Editing a minibinder against an Hpt domain-containing protein

The target was the Hpt domain-containing protein of Pararhodobacter zhoushanensis, possibly a single domain of it.

Target sequence: MHNSNSTQTTWESPRDIPLVSPQDAVEAAIEELRPRYQIALGEYHKRLEGAFYALLRGAGSAEDLRDVVYIAHRIAGTAGNFGLDDLGQRAREVDEALGPIADAPKQALRHLGLVARLIAALSSTVNKKAS

Starting binder sequence: EERRLSPEERRREARRRYRHLSRKDAPELYRELYRFYYAFKSGRLSDDEFLEEMMEIIEKIFDPRDEESISRKFLGKIEKMFKNFFKWLRKRDR

Predicted complex (target, then binder):
């Protein structure tokens, strides 16, 4: 009697990555990254608040403003992957308004309301989605 | 005897109160911000609506052509208002 079932197990590779469709593999990778993304959002939230108050007080540097733009750019490019479309939209508004003037912190004062809206969206995301 | 204004009518009436003010009227502008902040805390304004009014008043304050800049005291009061707003959001969302 010959062994007839050997071909069914030729695929059995490391169990780190299941054999699924490309779409399912991407979704699984996103779900593995979600906890780290939430941690990163918490760190962005702290950094944005700090830079926001520095800029509001007139003590903010071009480096503070560039950090605001960097964070906004990162969130705008990533939030949609995690289903956070409102957060991504607030970040895009900041990136578009402040990106062109990233070296001019005095000019940023009139746009700080957009930064406040992003901070509020971040606060909502990191505080109420703990479940 | 005036009944109730819609949220939109209420905002229009409030803007009529401050639209003629300039940055030289800083105490009056701050009082209007405080009224909006209290409306936010009581649930009459959303956080987006409150921030929209903050942006309107910041636009009145910030004029790059006016070299007589707004005093640090007034900017400090604006900063306190943002701190109170974010503190309240964290408390409400917890």
């Amino acid at each position: 009697m010959h062994n007839s079932n050997s071909t069914q197990t030729t695929w059995e590779s490391p169990r780190d990555i299941p054999l699924v469709s490309p779409q399912d593999a991407v979704e699984a990778a996103i779900e593995e990254l979600r906890p780290r993304y939430q941690i990163a959002l918490g760190e962005y939230h702290k950094r944005l608040e700090g830079a926001f108050y520095a800029l509001l007080r007139g003590a903010g540097s071009a480096e503070d403003l560039r950090d605001v733009v960097y964070i906004a750019h990162r969130i705008a490019g990533t939030a949609g992957n995690f289903g956070l479309d409102d957060l991504g939209q607030r970040a895009r508004e900041v990136d578009e308004a402040l990106g062109p003037i990233a070296d001019a912190p005095k000019q940023a004062l009139r746009h700080l309301g957009l930064v406040a809206r992003l901070i509020a969206a971040l606060s909502s995301t990191v505080n109420k989605k703990a479940s | 005897e005036e009944r109730r204004l819609s949220p939109e009518e209420r905002r229009r009436e409030a803007r009529r109160r401050y639209r003629h003010l300039s940055r030289k009227d800083a105490p009056e502008l701050y009082r209007e911000l405080y009224r909006f902040y209290y409306a936010f805390k009581s649930g009459r304004l959303s956080d987006d609506e409150f921030l929209e009014e903050m942006m309107e008043i910041i636009e009145k304050i910030f004029d790059p052509r006016d070299e007589e800049s707004i005093s640090r005291k007034f900017l400090g009061k604006i900063e306190k208002m943002f701190k109170n707003f974010f503190k309240w959001l964290r408390k409400r969302d917890r």

All structures here were predicted, and every outcome came from a computed assessment of the interface rather than a measurement.

Design 1. With lysine in place of Glu79, the binder was predicted to bind much more weakly than the starting sequence, which remained the working design. Glu79, on the binder's fourth helix, had rested against target Tyr53, Leu56 and Arg57 and formed a salt bridge with that arginine. The lysine variant could not be placed reliably on the target. Reversing the charge probably turned an attraction to Arg57 into a repulsion.

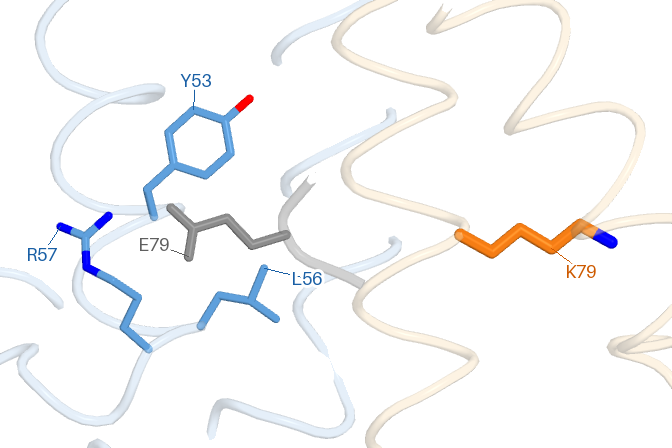
Lysine (orange) in place of binder Glu79 (gray), with target Tyr53, Leu56 and Arg57 (blue) and the variant overlaid on the earlier pose. Dashes in these pictures mark polar contacts in a single prediction; only those that persist from model to model count as bonds in the text.

Design 2. Leucine in place of Phe86, also on the fourth helix, ranked far lower and was dropped. The phenylalanine ring had lain against a largely hydrophobic patch formed by target Phe52, Tyr53, Ala116 and Ile119. With leucine, no dependable binding arrangement emerged. Leucine is also hydrophobic, so the loss suggested that this patch needed the size or flat face of an aromatic ring.

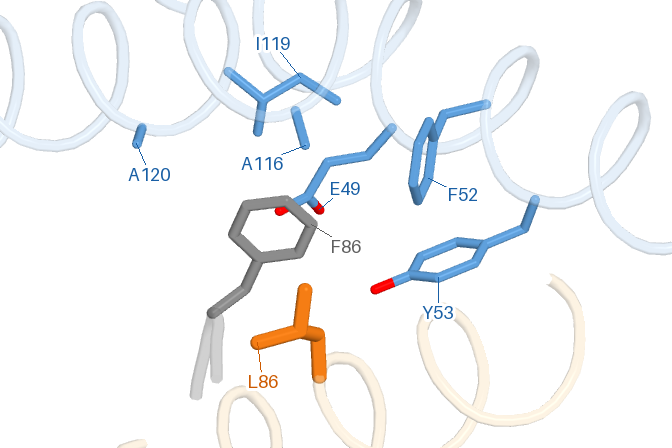
Leucine in place of binder Phe86, overlaid on the earlier pose near target Phe52, Tyr53, Ala116 and Ile119.

Design 3. Aspartate in place of Phe86 was far inferior by the score and was discarded. Where the ring had met target Phe52, Tyr53, Ala116 and Ile119, the binder now offered a short, charged side chain, and its position on the target became uncertain. Aspartate probably left the patch unfilled, and burying a carboxylate without a partner is costly.

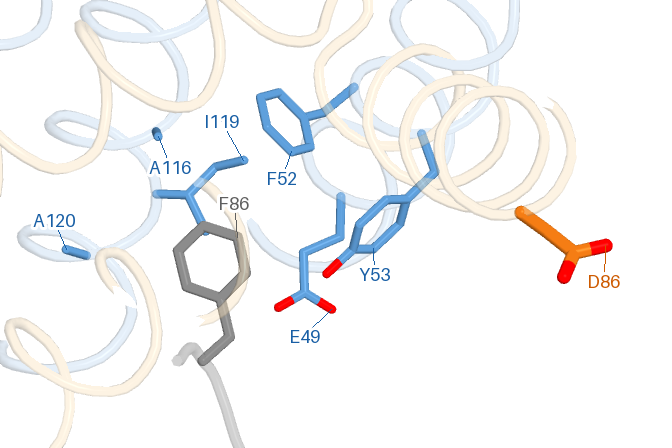
Aspartate in place of binder Phe86, overlaid on the earlier pose near target Glu49, Phe52, Tyr53 and Ile119.

Design 4. Glutamate in place of Lys24 left the ranking essentially unchanged and was not kept. Neither residue at this position on the binder's first helix made a lasting contact with the target, which probably explained why even a charge reversal was tolerated.

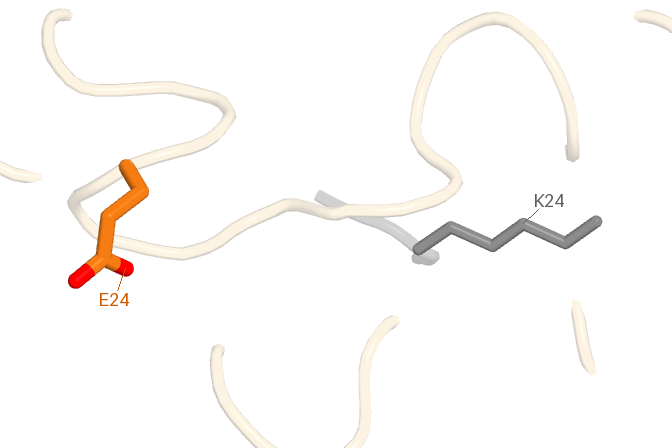
Glutamate in place of binder Lys24, with the old binder overlaid on the new pose and no target residue near enough to draw.

Design 5. Arginine in place of Phe82 gave much weaker predicted binding, so phenylalanine stayed. From the binder's fourth helix, its ring had touched target Phe52, Leu56 and Ala116. The arginine variant yielded no trustworthy model of the complex. Those nonpolar target side chains likely suited a broad hydrophobic ring far better than a flexible chain with a charged tip.

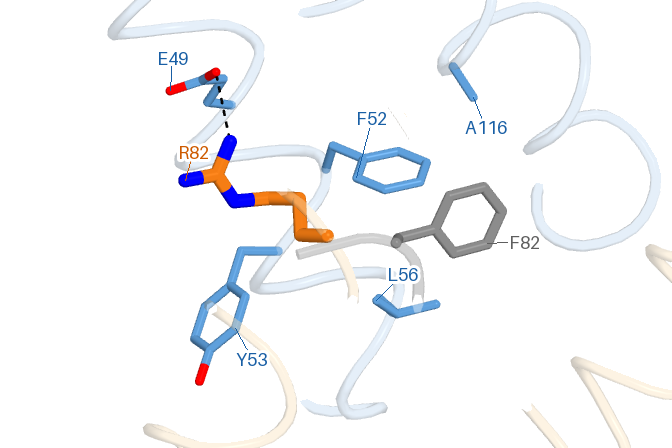
Arginine in place of binder Phe82, near target Phe52, Tyr53, Leu56 and Ala116.

Design 6. Tyrosine in place of Leu75 ranked about level with the working design and was not adopted. On the binder's fourth helix, leucine had only grazed target Leu56, whereas tyrosine settled against target Leu109. Elsewhere, the salt bridge between binder Asp48 and target Arg117 disappeared. The gain and the loss may have offset each other.

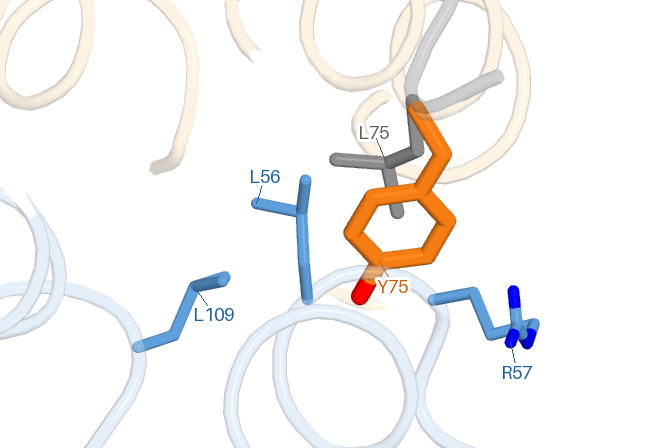
Tyrosine in place of binder Leu75, with target Leu56, Arg57 and Leu109.

Design 7. With isoleucine in place of Leu51, the binder was predicted to bind much more tightly, and this became the working design. Leucine, on the third helix, had contacted target Ala116 and Arg117. Isoleucine kept both and added target Gly113. Binder Asp48 also gained a salt bridge with target Arg90 and packing against target Arg117, while binder Phe86 reached target Glu49. Isoleucine branches closer to the backbone than leucine, a shape that may have fitted the shallow glycine and alanine surface better and helped neighbouring residues settle.

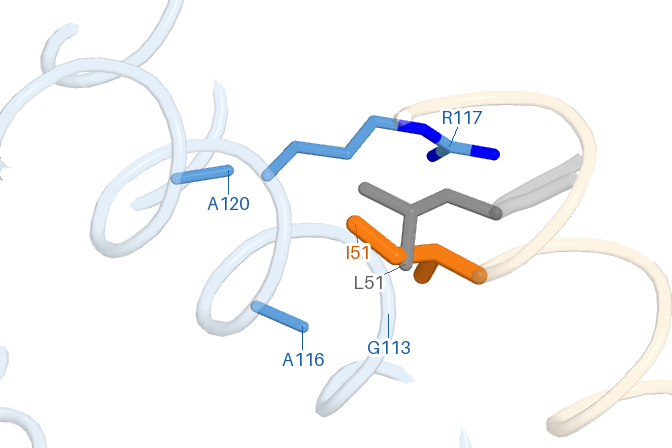
Isoleucine in place of binder Leu51, with target Gly113, Ala116, Arg117 and Ala120.

Design 8. Phenylalanine in place of Leu89 ranked far lower than the new working design and was rejected. Leucine, late in the fourth helix, had touched target Ala120, and the ring touched target Ser123 as well. Binder Lys83 gained a backbone hydrogen bond to target Tyr53, but binder Asp48 lost its salt bridge with target Arg90 and its packing against target Arg117. The bulky ring may have shifted the binder, adding local contact at the expense of more valuable interactions elsewhere.

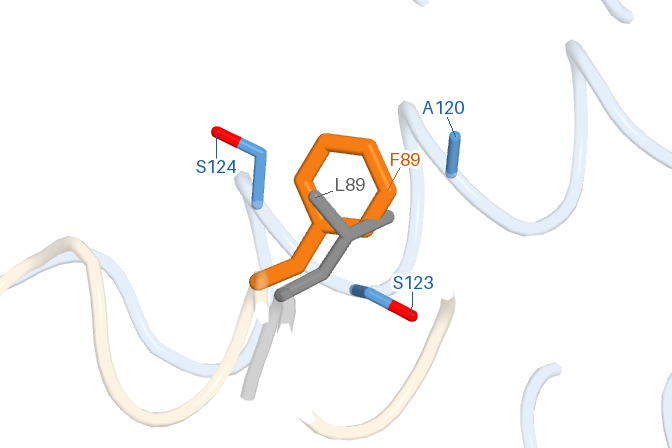
Phenylalanine in place of binder Leu89, with target Ala120, Ser123 and Ser124.

Design 9. Glutamate in place of Phe62 was comparable by the score, and the working design stood. In this binder loop, the old and new side chains both lay against target Leu109. Since a charged residue could stand in for an aromatic one, the ring probably contributed little.

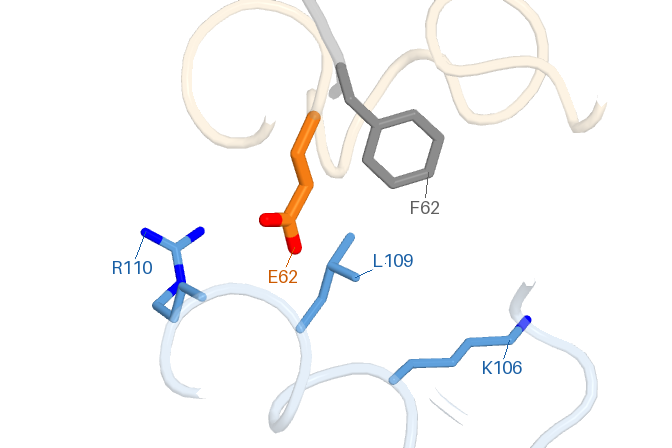
Glutamate in place of binder Phe62, with target Lys106, Leu109 and Arg110.

Design 10. The binder with valine in place of Phe82 was predicted to bind far more weakly and was set aside. In the working design the ring had pressed against target Phe52 and Leu56, but with valine the prediction found no convincing placement. Together with the arginine result, this suggested that the position needed both nonpolar character and reach, and that valine was too short.

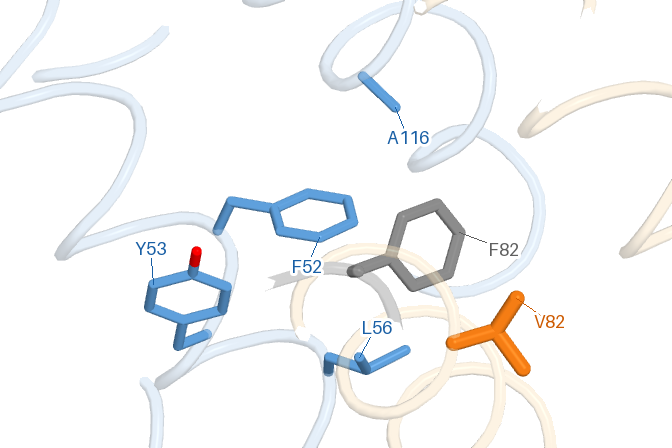
Valine in place of binder Phe82, overlaid on the earlier pose with target Phe52, Tyr53, Leu56 and Ala116.

Design 11. Aspartate in place of Glu52 ranked higher and joined Ile51 in the working design. Glutamate, on the binder's third helix, had made only glancing contact with target Arg117, whereas aspartate formed a salt bridge with it. The charge was unchanged, so the benefit probably came from geometry, with the shorter side chain holding its carboxylate where the arginine could meet it.

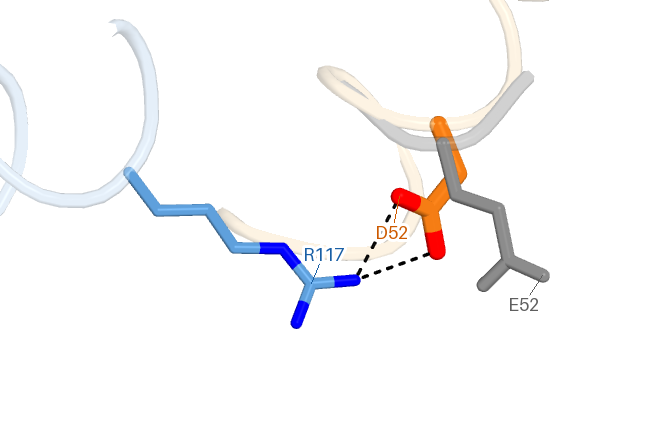
Aspartate in place of binder Glu52, with target Arg117.

Design 12. Glutamine in place of Glu79 was far inferior by the score and was not retained. Glutamate had contacted target Tyr53 and formed a salt bridge with target Arg57. Glutamine merely brushed those residues and target Leu56, and binder Arg94 now sat near the similarly charged target Lys129. Because glutamine is close to glutamate in size but neutral, this result and the lysine result both pointed to the negative charge as the important feature.

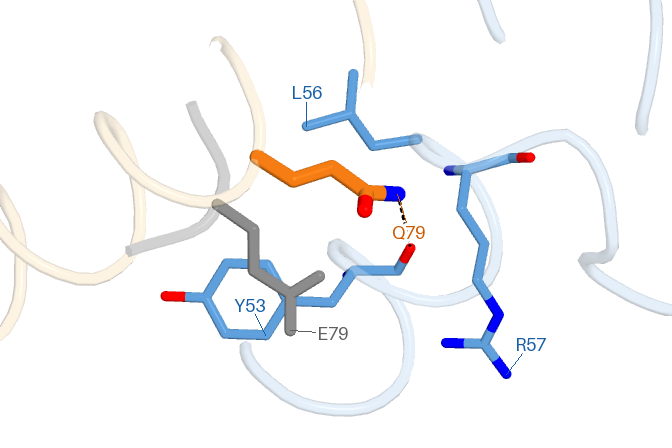
Glutamine in place of binder Glu79, with target Tyr53, Leu56 and Arg57.

Design 13. Isoleucine in place of Leu89 was superior by the score and was carried forward with Ile51 and Asp52. By this stage, leucine lay against target Ala120 and Ser123. Isoleucine preserved those contacts and extended them to target Ser124. Given the earlier phenylalanine result, this surface of small residues appeared to reward a compact, suitably branched side chain over extra bulk.

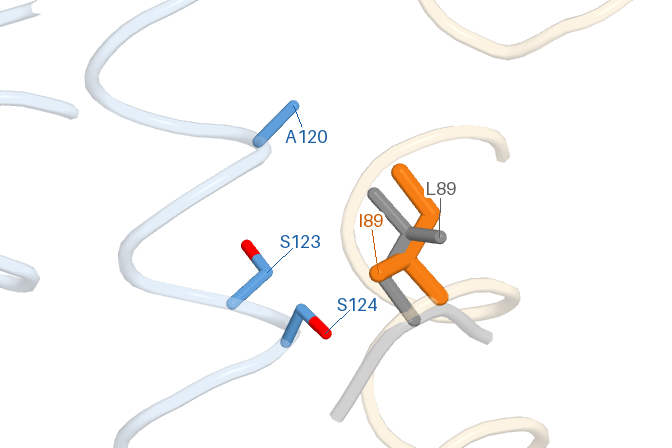
Isoleucine in place of binder Leu89, with target Ala120, Ser123 and Ser124.

Design 14. Arginine in place of Lys83 made no appreciable difference to predicted binding, and lysine stayed. Both side chains leaned from the fourth helix onto target Tyr53, although arginine also brought its positive charge close to target Arg57. Either long side chain seemed able to supply the tyrosine contact, with no evident net penalty from the nearby charge.

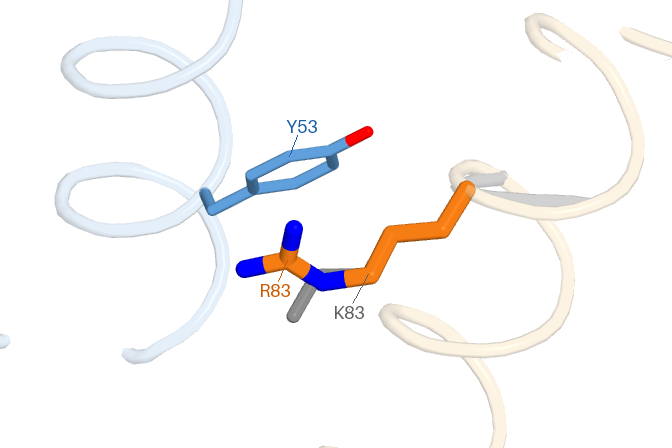
Arginine in place of binder Lys83, with target Tyr53.

Design 15. Methionine in place of the binder's Arg90 ranked about the same and was not kept. This fourth-helix arginine had touched target His45 and Ser123 and formed a salt bridge with target Glu49. Methionine retained only the Ser123 contact. The contacts did not explain why these losses cost so little, a reminder that modelled salt bridges are not equally important.

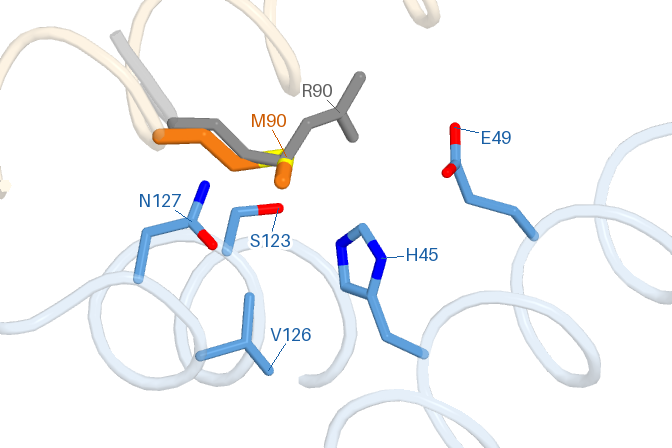
Methionine in place of binder Arg90, near target His45, Glu49 and Ser123.

Design 16. With glutamate in place of Ser42, the binder was roughly equivalent by the score, so the working design was unchanged. Neither side chain engaged the target consistently from this site on the binder's second helix, and the added charge presumably had no partner there.

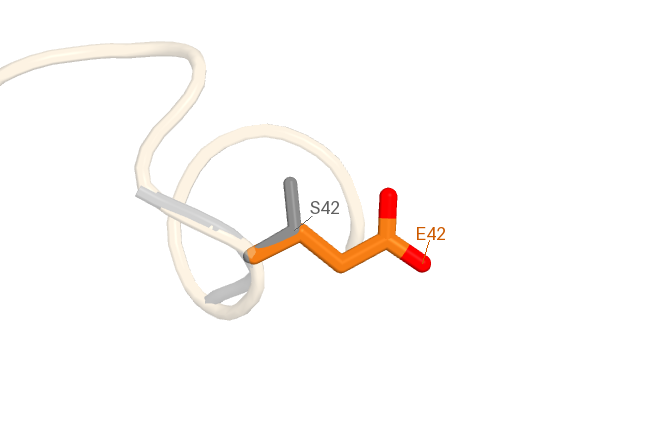
Glutamate in place of binder Ser42, with no target residue near enough to draw.

Design 17. Alanine in place of Phe62 left predicted binding about as tight as before and was not adopted. Removing the ring reduced the loop's contact with target Leu109 to a light touch. Meanwhile, binder Leu75 came against target Arg57, and binder Lys83 gained a backbone hydrogen bond to target Tyr53. These may have compensated, although the glutamate result had already suggested that the ring was dispensable.

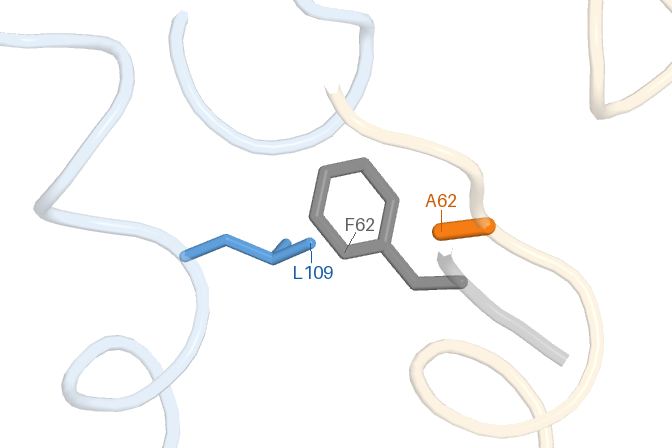
Alanine in place of binder Phe62, with target Leu109.

Design 18. Tyrosine in place of Phe86 ranked on a par with the working design, which kept phenylalanine. That ring had contacted target Glu49, Phe52, Tyr53, Ala116, Ile119 and Ala120. Tyrosine lay against target Glu49, Ile119, Ala120 and Ser123 and formed a hydrogen bond to the backbone of target Ala116. Unlike leucine and aspartate, it preserved a large aromatic ring, the likely reason it was tolerated. Its hydrogen bond may have made up for the lost packing against the target's aromatic residues.

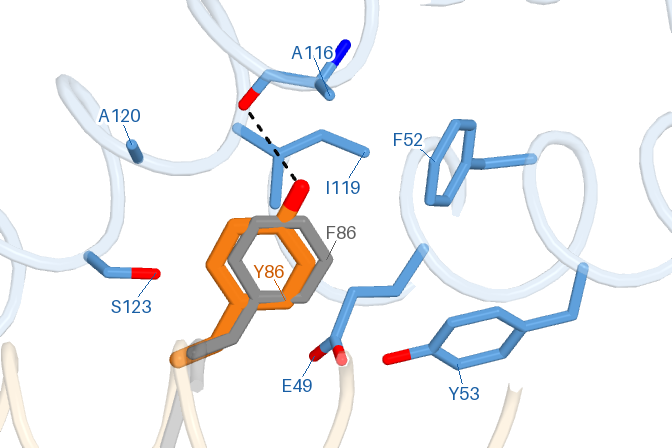
Tyrosine in place of binder Phe86, near target Glu49, Phe52, Tyr53, Ala116 and Ile119.

Design 19. Leucine in place of Phe62 was about equal by the score and was not carried forward. Phenylalanine had rested on target Leu109, while leucine made no persistent target contact. As with glutamate and alanine, the result suggested that this loop side chain mattered little to the interface.

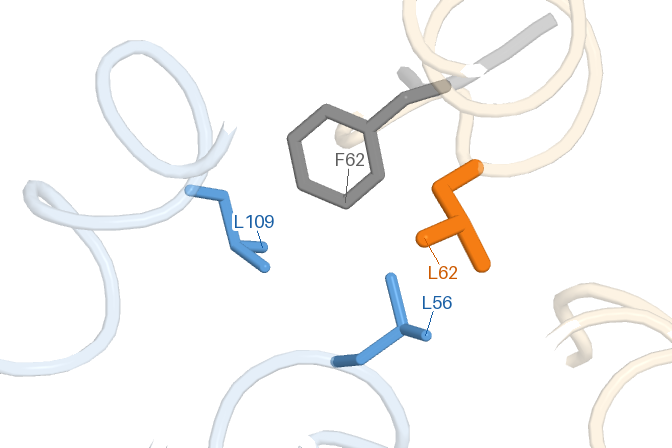
Leucine in place of binder Phe62, with target Leu56 and Leu109.

The best binder overall was design 13, with isoleucine in place of Leu51, aspartate in place of Glu52 and isoleucine in place of Leu89. It was predicted to bind much more tightly than the starting binder, and its interface was modelled with confidence.

Final binder sequence: EERRLSPEERRREARRRYRHLSRKDAPELYRELYRFYYAFKSGRLSDDEFIDEMMEIIEKIFDPRDEESISRKFLGKIEKMFKNFFKWIRKRDR

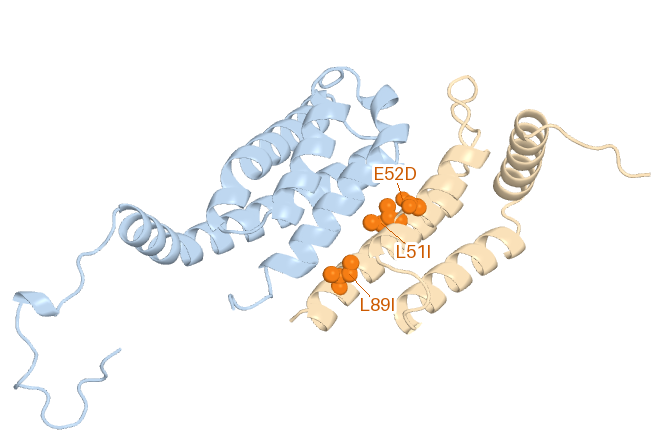
The whole final complex, with the target pale blue, the binder pale orange and the side chains that differ from the start as orange spheres.

The predictions favored an interface carried by the binder's third and fourth helices. On the fourth, they favored phenylalanine at position 82 against target Phe52 and Leu56, phenylalanine or tyrosine at 86 near target Ala116 and Ile119, and a negatively charged glutamate at 79 facing target Arg57. Isoleucine was preferred at binder positions 51 and 89, where the target presented small residues such as Gly113, Ala116 and Ala120. Aspartate was preferred at binder position 52, opposite target Arg117. Binder Asp48 also paired with target Arg90 and Arg117, although no edit tested it directly.

The predictions disfavored smaller or charged replacements for the binder's rings at 82 and 86, a neutral or positive residue at 79, and a bulky ring at 89. Binder positions 24, 42, 62, 75, 83 and 90 tolerated the edits tried but gained nothing clear from them.